Client: The target is the DUF968 domain-containing protein from Falsigemmobacter intermedius, and what stands out at the chosen site is a phenylalanine near the end of a helix, with a tyrosine, an isoleucine and several aspartates around it. The binder is a 74-residue minibinder. The starting sequences are these.

Target sequence: MSIHPGNLTGAPRRGLKGTTRAPKQSRRKKQGKLDPDYLADVRRLPCVICDAFGFQQKTRTEAHHTFCGRFGQDKTPDRQAIPLCNGHHEGDMETGKIAIHLDKALWVDTYGPDTDFIAITQDAVARLRGET
Starting binder sequence: QSEMEKRRERLRAYVEVQEAMQDPSTTLRESRRVYEEYERVLIETAGKRPSEYMRREYEEYLARRAAAGEEEGQ

The two are predicted to dock like this:
Amino acid sequence: MSIHPGNLTGAPRRGLKGTTRAPKQSRRKKQGKLDPDYLADVRRLPCVICDAFGFQQKTRTEAHHTFCGRFGQDKTPDRQAIPLCNGHHEGDMETGKIAIHLDKALWVDTYGPDTDFIAITQDAVARLRGET
Amino acid sequence: QSEMEKRRERLRAYVEVQEAMQDPSTTLRESRRVYEEYERVLIETAGKRPSEYMRREYEEYLARRAAAGEEEGQ
């Protein structure tokens, strides 16, 4: 039974840094699936389909966990996410593009498997981070 | 033909189907030609037939035109 004495109001324990402590972060990271900083960087990139196919990007980039894996219901790791605008991703805010969440087969038939874009995304994140 | 060139060709063919179905001046003959070209592109570049979604959208388009009194070939 763990007890949470840390329902603190006011300043965090560092006071002025604004850093939030995420308890149990090390347990989630031991599975190798979680990397929220990577997802944040993916959201800073252009939509990989807009760039590759010459669309104008009209909505902010979302991080899409790839579908083309044969583990079925297991989510792919965060480090395998790719950047998609809403029109290519959820399709609930922008129309006129093929949204992978609305029609995976059509998306894959047209653009190829979403997993094909993982490596260029990882490279772009590395460049964004100054890792070349 | 590189893989990316094949994908761009599939995208162009898809877009032409969508534009044809949305343009009220497109004849049924022209819509058929554009859809058949999309079929050919998918077969030649990916070895696939159109998805169930695309076949259903085209069939619904034909049904809407038939309900409006239009005949294939015009």

How does the starting design meet that phenylalanine?

Consultant: It is the target's Phe53, and four side chains on the binder's first helix pack against it: Met4, Arg7, Arg8 and Leu11. Further along that helix, Tyr14 reaches the target's Ile98 and Leu106. From the binder's third helix, Tyr53 and Met54 also pack on Leu106. Charge matters too: binder Arg7 pairs with target Asp116, and binder Lys48 with target Asp109. All structures here are modelled, and every verdict on binding comes from computed interface scores, not from experiment.

Client: What would you expect if R8K/Y58F were applied to the binder and then tested against the target? Position 8 is on helix 1, position 58 on helix 3.

Consultant: Expect stronger binding, probably; the prediction favors the pair, and it becomes the running best. The contacts don't explain why. Arg8 packs on target Phe53 and hydrogen-bonds to the backbone of Ala52; Lys8 keeps the packing but loses that hydrogen bond. Position 58 has no steady target contact before or after. The credit can't be divided between the two substitutions.

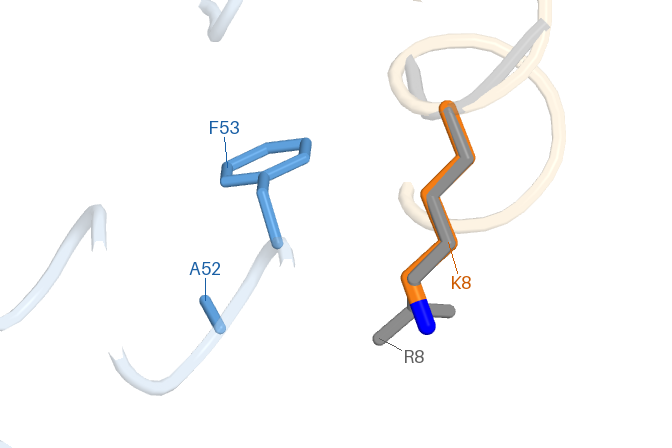
R8K beside target Ala52 and Phe53, with the old side chain in gray, the new one in orange and the target's residues in blue. These views use one predicted model apiece and draw its polar contacts as dashes; some don't hold up in repeat predictions, and the text doesn't count them.

Client: In what direction, if any, would Q22N/M54Y move binding to the target?

Consultant: In no clear direction; predicted binding stays about where it is, so the running best is unchanged. On helix 3, Met54 packs on target Leu106, and Tyr54 does the same. Both side chains are large enough to cover a leucine, which may be why the exchange costs nothing. Position 22, on helix 1, has no steady contact with either residue.

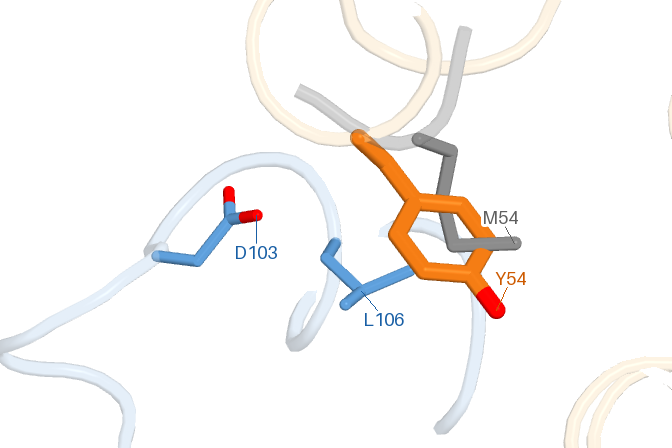
M54Y beside target Asp103 and Leu106.

Client: Is it true that L42F/M54Y would leave binding to the target unaffected? Position 42 sits on helix 2.

Consultant: No, binding is predicted to rise, and this variant becomes the running best. Leu42 makes only marginal contact with target Asp109, whereas Phe42 packs on both Leu106 and Asp109. Tyr54 again covers Leu106. The binder also resettles: Arg7 gives up Phe53 and Tyr111 for Thr110, and binder Ser51 gains a hydrogen bond to target Asp103. Since M54Y looks neutral alongside Q22N, the larger aromatic at 42 is the likelier source of the gain, though the pair doesn't prove it.

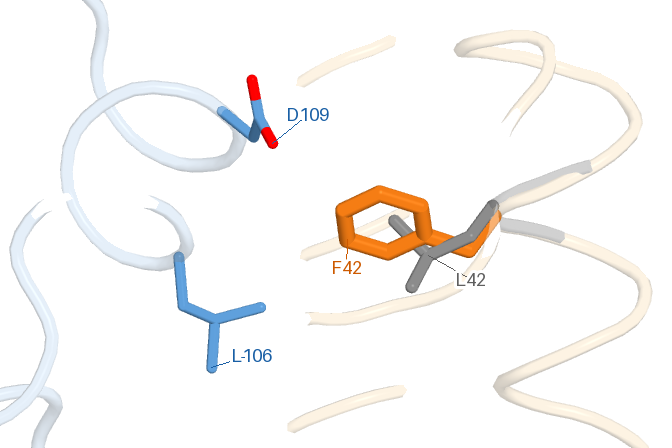
L42F beside target Leu106 and Asp109, with the old binder laid onto the new pose.

Client: Which direction does binding move with L11A/R49P? One is in the middle of helix 1, the other in a loop.

Consultant: Upward, by prediction, and the pair is carried forward as the running best. Leu11 packs on target Phe53, Phe55, Thr110 and Tyr111; Ala11 keeps only Phe53 and Tyr111. Its neighbors make up the difference: Arg7 returns to Phe53 and Tyr111, and Val15 now packs on Phe55. A plausible reading is that the smaller side chain leaves them room. Position 49 has no steady target contact as arginine or proline, so its share in the gain is unknown.

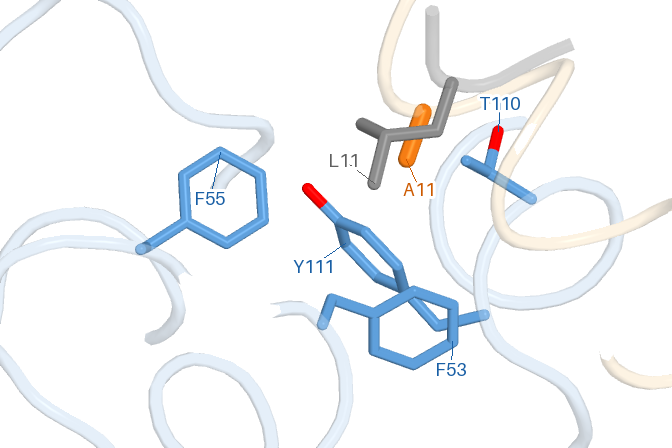
L11A beside target Phe53, Phe55, Thr110 and Tyr111.

Client: How would you describe the impact of F42L/S51W on binding?

Consultant: Negative, most likely; predicted binding is plainly weaker, and the running best stays. Phe42 packs on target Leu106 and Asp109, and Leu42 holds neither. In the loop, Ser51 hydrogen-bonds to Asp103 and touches Leu106, while Trp51 packs on Ala105 instead. Tryptophan is far bulkier than serine and may not fit the same spot. Which substitution costs more can't be told.

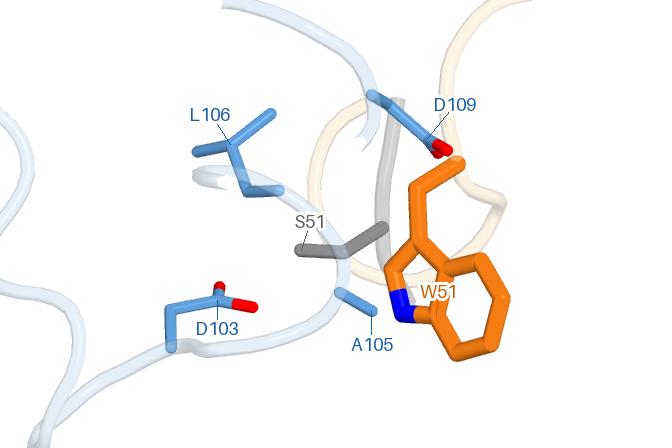
S51W beside target Asp103, Ala105, Leu106 and Asp109.

Client: How would Y14V/S51I change the interaction with the target?

Consultant: It would weaken it, by a large predicted margin, so the variant is dropped. Tyr14 spans target Lys97, Ile98 and Leu106; Val14 reaches only Ile98, as its smaller size would suggest. Ile51 packs on Ala105, Leu106 and Asp109 but can't replace serine's hydrogen bond to Asp103. The loss belongs to the pair.

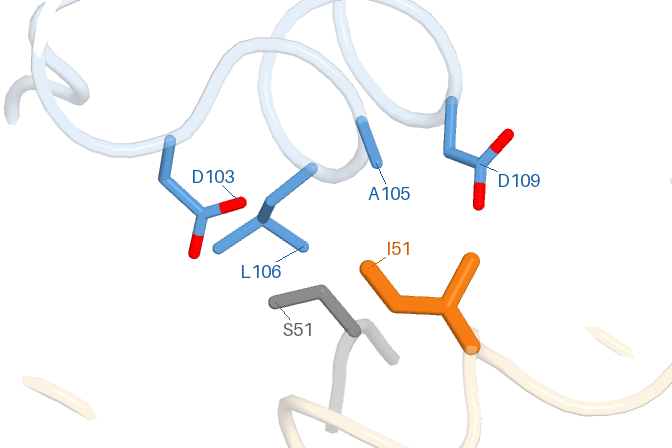
S51I beside target Asp103, Ala105, Leu106 and Asp109.

Client: What would you expect if R7V/F42H were applied to the binder and then tested against the target?

Consultant: Expect much weaker binding, likely; the prediction falls far below the running best, which stands. Arg7 lies along target Phe53, Thr110, Tyr111 and Gly112, and Val7 keeps only Tyr111. His42 has no steady contact where Phe42 packs on Leu106 and Asp109. The whole binder shifts, and Met4 and Lys8 both come off Phe53. Valine is short and uncharged, so it probably can't do arginine's work, but the histidine may share the blame.

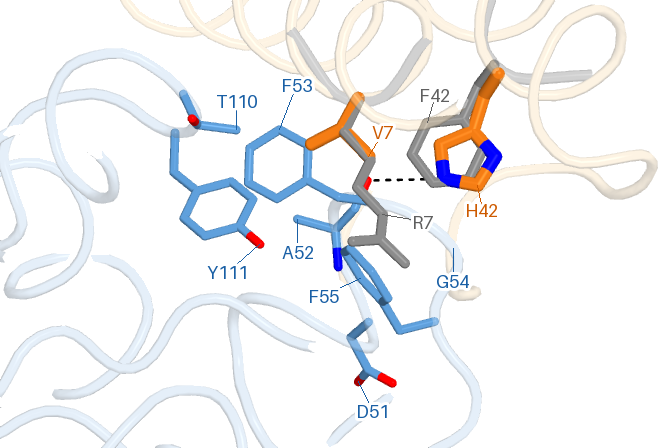
R7V and F42H, with the old binder laid onto the new pose, near target residues including Phe53, Phe55, Thr110 and Tyr111.

Client: In what direction, if any, would A11P/Y14S move binding to the target? Both positions are on helix 1.

Consultant: Downward, and far, by prediction; the modelling finds no reliable placement for this variant, so there are no new contacts to read. The running best remains. What is at stake is Ala11 against target Phe53 and Tyr111, and Tyr14 against Lys97, Ile98 and Leu106. Proline inside a helix tends to disrupt it, and serine is much smaller than tyrosine. Either could be responsible.

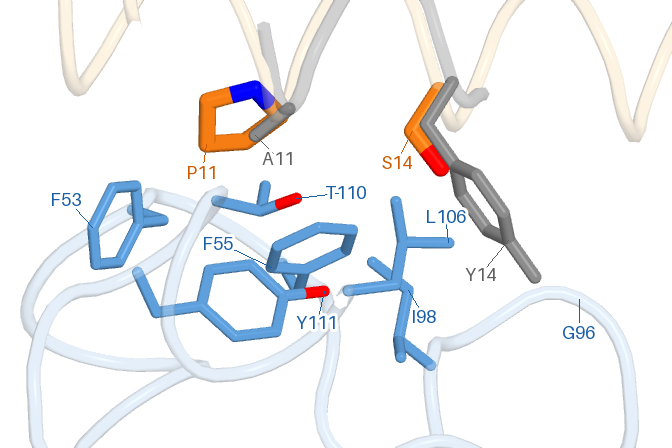
A11P and Y14S, with the variant laid onto the earlier design's pose, near target residues including Phe53, Ile98, Leu106 and Tyr111.

Client: Is it true that R7L/Y54V would leave binding to the target unaffected?

Consultant: No, binding is predicted to drop sharply, again without a trustworthy pose, and the running best is kept. Arg7 contributes packing on target Phe53, Thr110, Tyr111 and Gly112, and Tyr54 covers Leu106. Leucine is greasy enough for Phe53 but lacks arginine's charge and length, which may matter beside the site's acidic residues. Valine at 54 is also a smaller cover for Leu106, so the fault is not assigned.

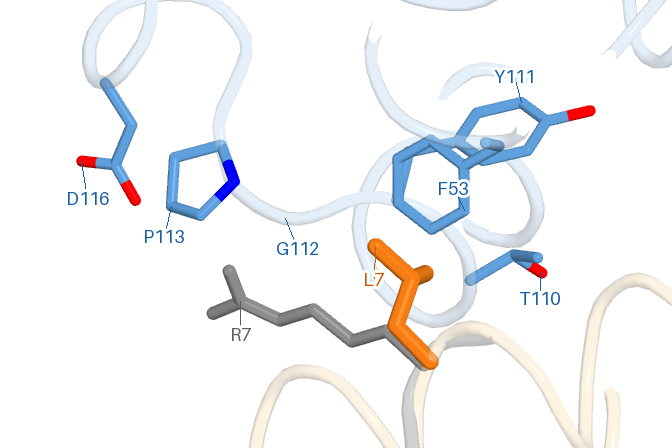
R7L, with the variant laid onto the earlier design's pose, near target Phe53, Thr110, Tyr111, Gly112, Pro113 and Asp116.

Client: Which direction does binding move with Q18D/Y54F? Position 18 is toward the far end of helix 1.

Consultant: Nowhere much; predicted binding is about the same, and the running best stays as it is. Gln18 packs on target Gly96. Asp18 packs on Thr95 and Gly96 and adds a hydrogen bond to the backbone of Gly96, while binder Glu19 picks up Thr95. Those extra contacts bring no predicted gain, and the model doesn't show why. Phe54 packs on Leu106 just as Tyr54 does, so the ring seems to matter more there than the hydroxyl.

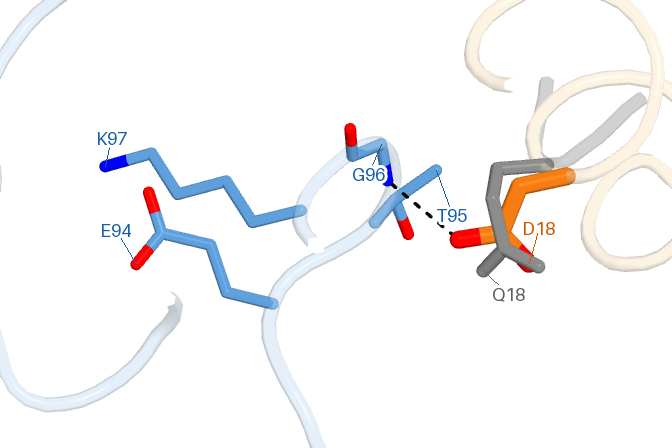
Q18D beside target Glu94, Thr95, Gly96 and Lys97.

Client: How would you describe the impact of R7H/F42A on binding?

Consultant: Strongly negative, most likely; no dependable pose is predicted, and the variant is set aside. Histidine is shorter than arginine and often uncharged, so it is probably a poor stand-in along Phe53, Thr110, Tyr111 and Gly112 of the target. Alanine at 42 removes the ring that packs on Leu106 and Asp109. The effects of the two changes can't be separated.

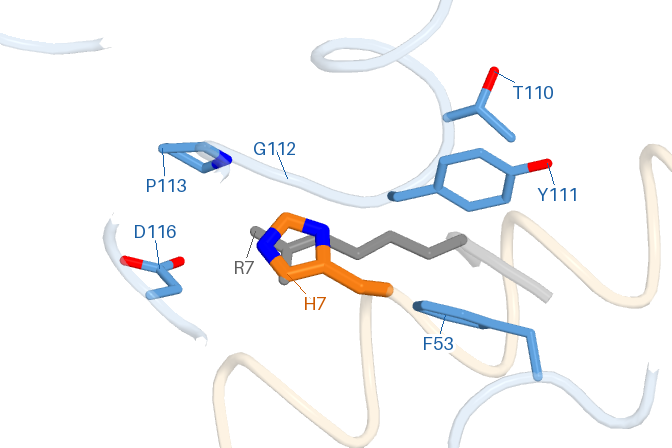
R7H beside target Phe53, Thr110, Tyr111, Gly112, Pro113 and Asp116.

Client: How would G47S/S51K change the interaction with the target? Both are in the loop before helix 3.

Consultant: It would weaken it, according to the prediction, and the running best holds. Position 47 has no steady target contact either way. Ser51 loses its hydrogen bond to target Asp103 and its packing on Leu106, and Lys51 only grazes Ala105. A positive charge near Asp103 might sound helpful, yet the model shows no contact between them. Arg7, Tyr14 and Phe42 each lose a contact as well.

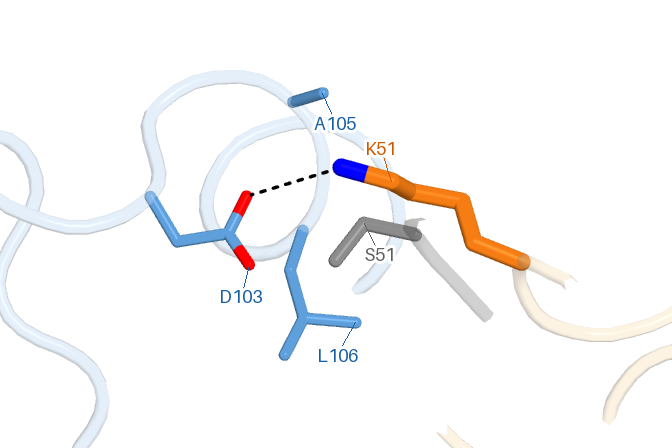
S51K beside target Asp103, Ala105 and Leu106.

Client: What would you expect if E9L/E39F were applied to the binder and then tested against the target? These sit on helices 1 and 2.

Consultant: Expect weaker binding, likely; the pair is not carried forward. Neither position has a steady target contact, before or after, so the direct contacts don't explain the result. Changes appear elsewhere: Arg10 gains Thr110, while Arg7 loses Thr110, Tyr14 loses Lys97 and Phe42 loses Leu106. Trading two charged residues for greasy ones may disturb the binder itself, but that is a guess.

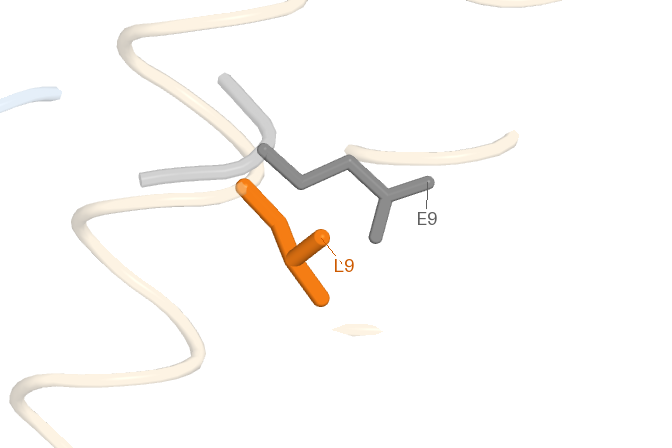
E9L, with no target residue close enough to be drawn.

Client: In what direction, if any, would R10I/Y53I move binding to the target?

Consultant: Downward, by prediction, so the running best stays. Arg10 hydrogen-bonds to the backbone of target Asp109; Ile10 has no polar group to do so and packs on Thr110 instead. Arg7 takes up a hydrogen bond to that same backbone, but Tyr14 loses Leu106 and Lys48 loses Asp109. Ile53 still packs on Asp103, as Tyr53 does. That points toward position 10 without proving it.

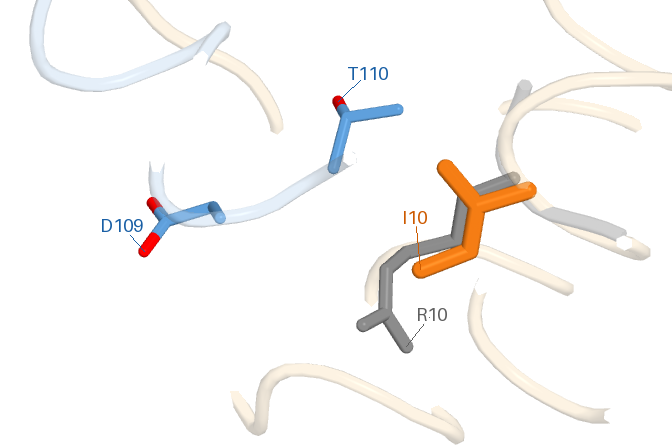
R10I beside target Asp109 and Thr110.

Client: Is it true that Y14N/S51A would leave binding to the target unaffected?

Consultant: No, binding is predicted to drop a long way, and the variant is rejected. Asn14 keeps Ile98 but loses Lys97 and Leu106, probably because it is smaller and lacks the aromatic ring. Ala51 has no steady contact, so the hydrogen bond to Asp103 goes too. Lys48 also comes away from Asp109. The two losses arrive together.

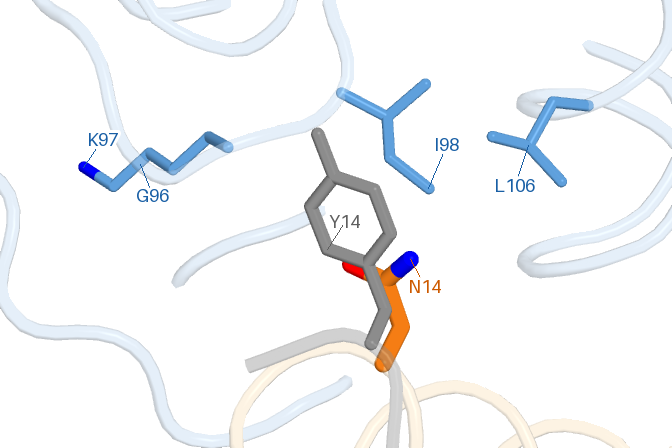
Y14N beside target Gly96, Lys97, Ile98 and Leu106.

Client: Which direction does binding move with R7E/V15R?

Consultant: Downward, steeply, with no believable pose predicted; the running best is kept. Glutamate reverses the charge at position 7, a likely problem near target Asp116. Arg15 replaces a small greasy side chain that packs on Phe55. Either change could do harm, and the model doesn't divide it.

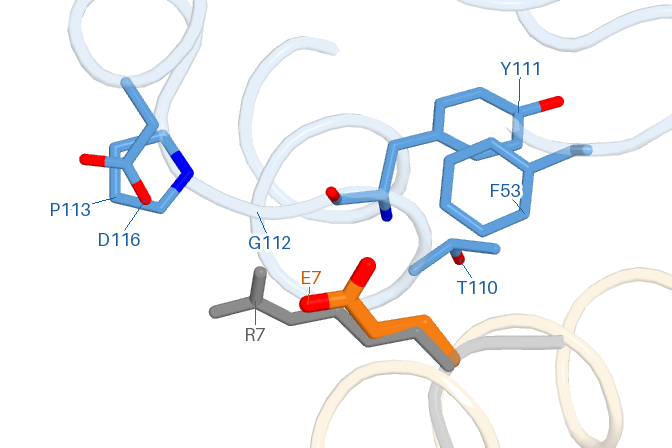
R7E, with the variant laid onto the earlier design's pose, near target Phe53, Thr110, Tyr111, Gly112, Pro113 and Asp116.

Client: Which design stands as the overall best?

Consultant: The one carrying R8K, Y58F, L42F, M54Y, L11A and R49P. It is predicted to bind far better than the starting design, with a confident modelled interface.

Final binder sequence: QSEMEKRKERARAYVEVQEAMQDPSTTLRESRRVYEEYERVFIETAGKPPSEYYRREFEEYLARRAAAGEEEGQ

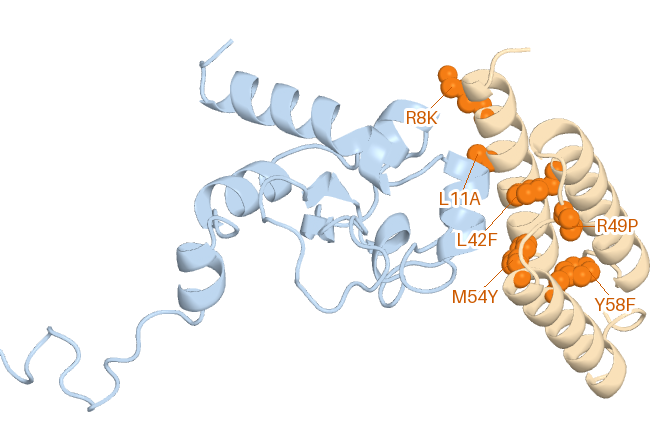
The whole final complex, with the target in pale blue, the binder in pale orange and the side chains that differ from the start as orange spheres.

Client: What does this target want from a binder?

Consultant: The predictions favor a first helix that lies along Phe53 and its neighbors. Position 7 wants arginine: valine, leucine, histidine and glutamate all come with large predicted losses, though always beside a second substitution. Position 11 favors a small residue such as alanine, and proline there is best avoided. Position 14 wants tyrosine to span Lys97, Ile98 and Leu106; valine, serine and asparagine all appear in variants predicted to be much weaker. Arginine at 10 suits the backbone of Asp109, and a small greasy residue at 15 suits Phe55.

Around Leu106, phenylalanine looks best at 42, and an aromatic at 54 is a safe choice, with methionine about as good. Serine at 51 is worth keeping for Asp103, since tryptophan, isoleucine, lysine and alanine all accompany predicted losses. Position 18 tolerates glutamine or aspartate. Above all, avoid shortening or recharging position 7, shrinking the aromatics at 14 and 42, and assuming that added contacts will raise predicted binding. Most of these substitutions were paired, so single changes would be the clearest next test.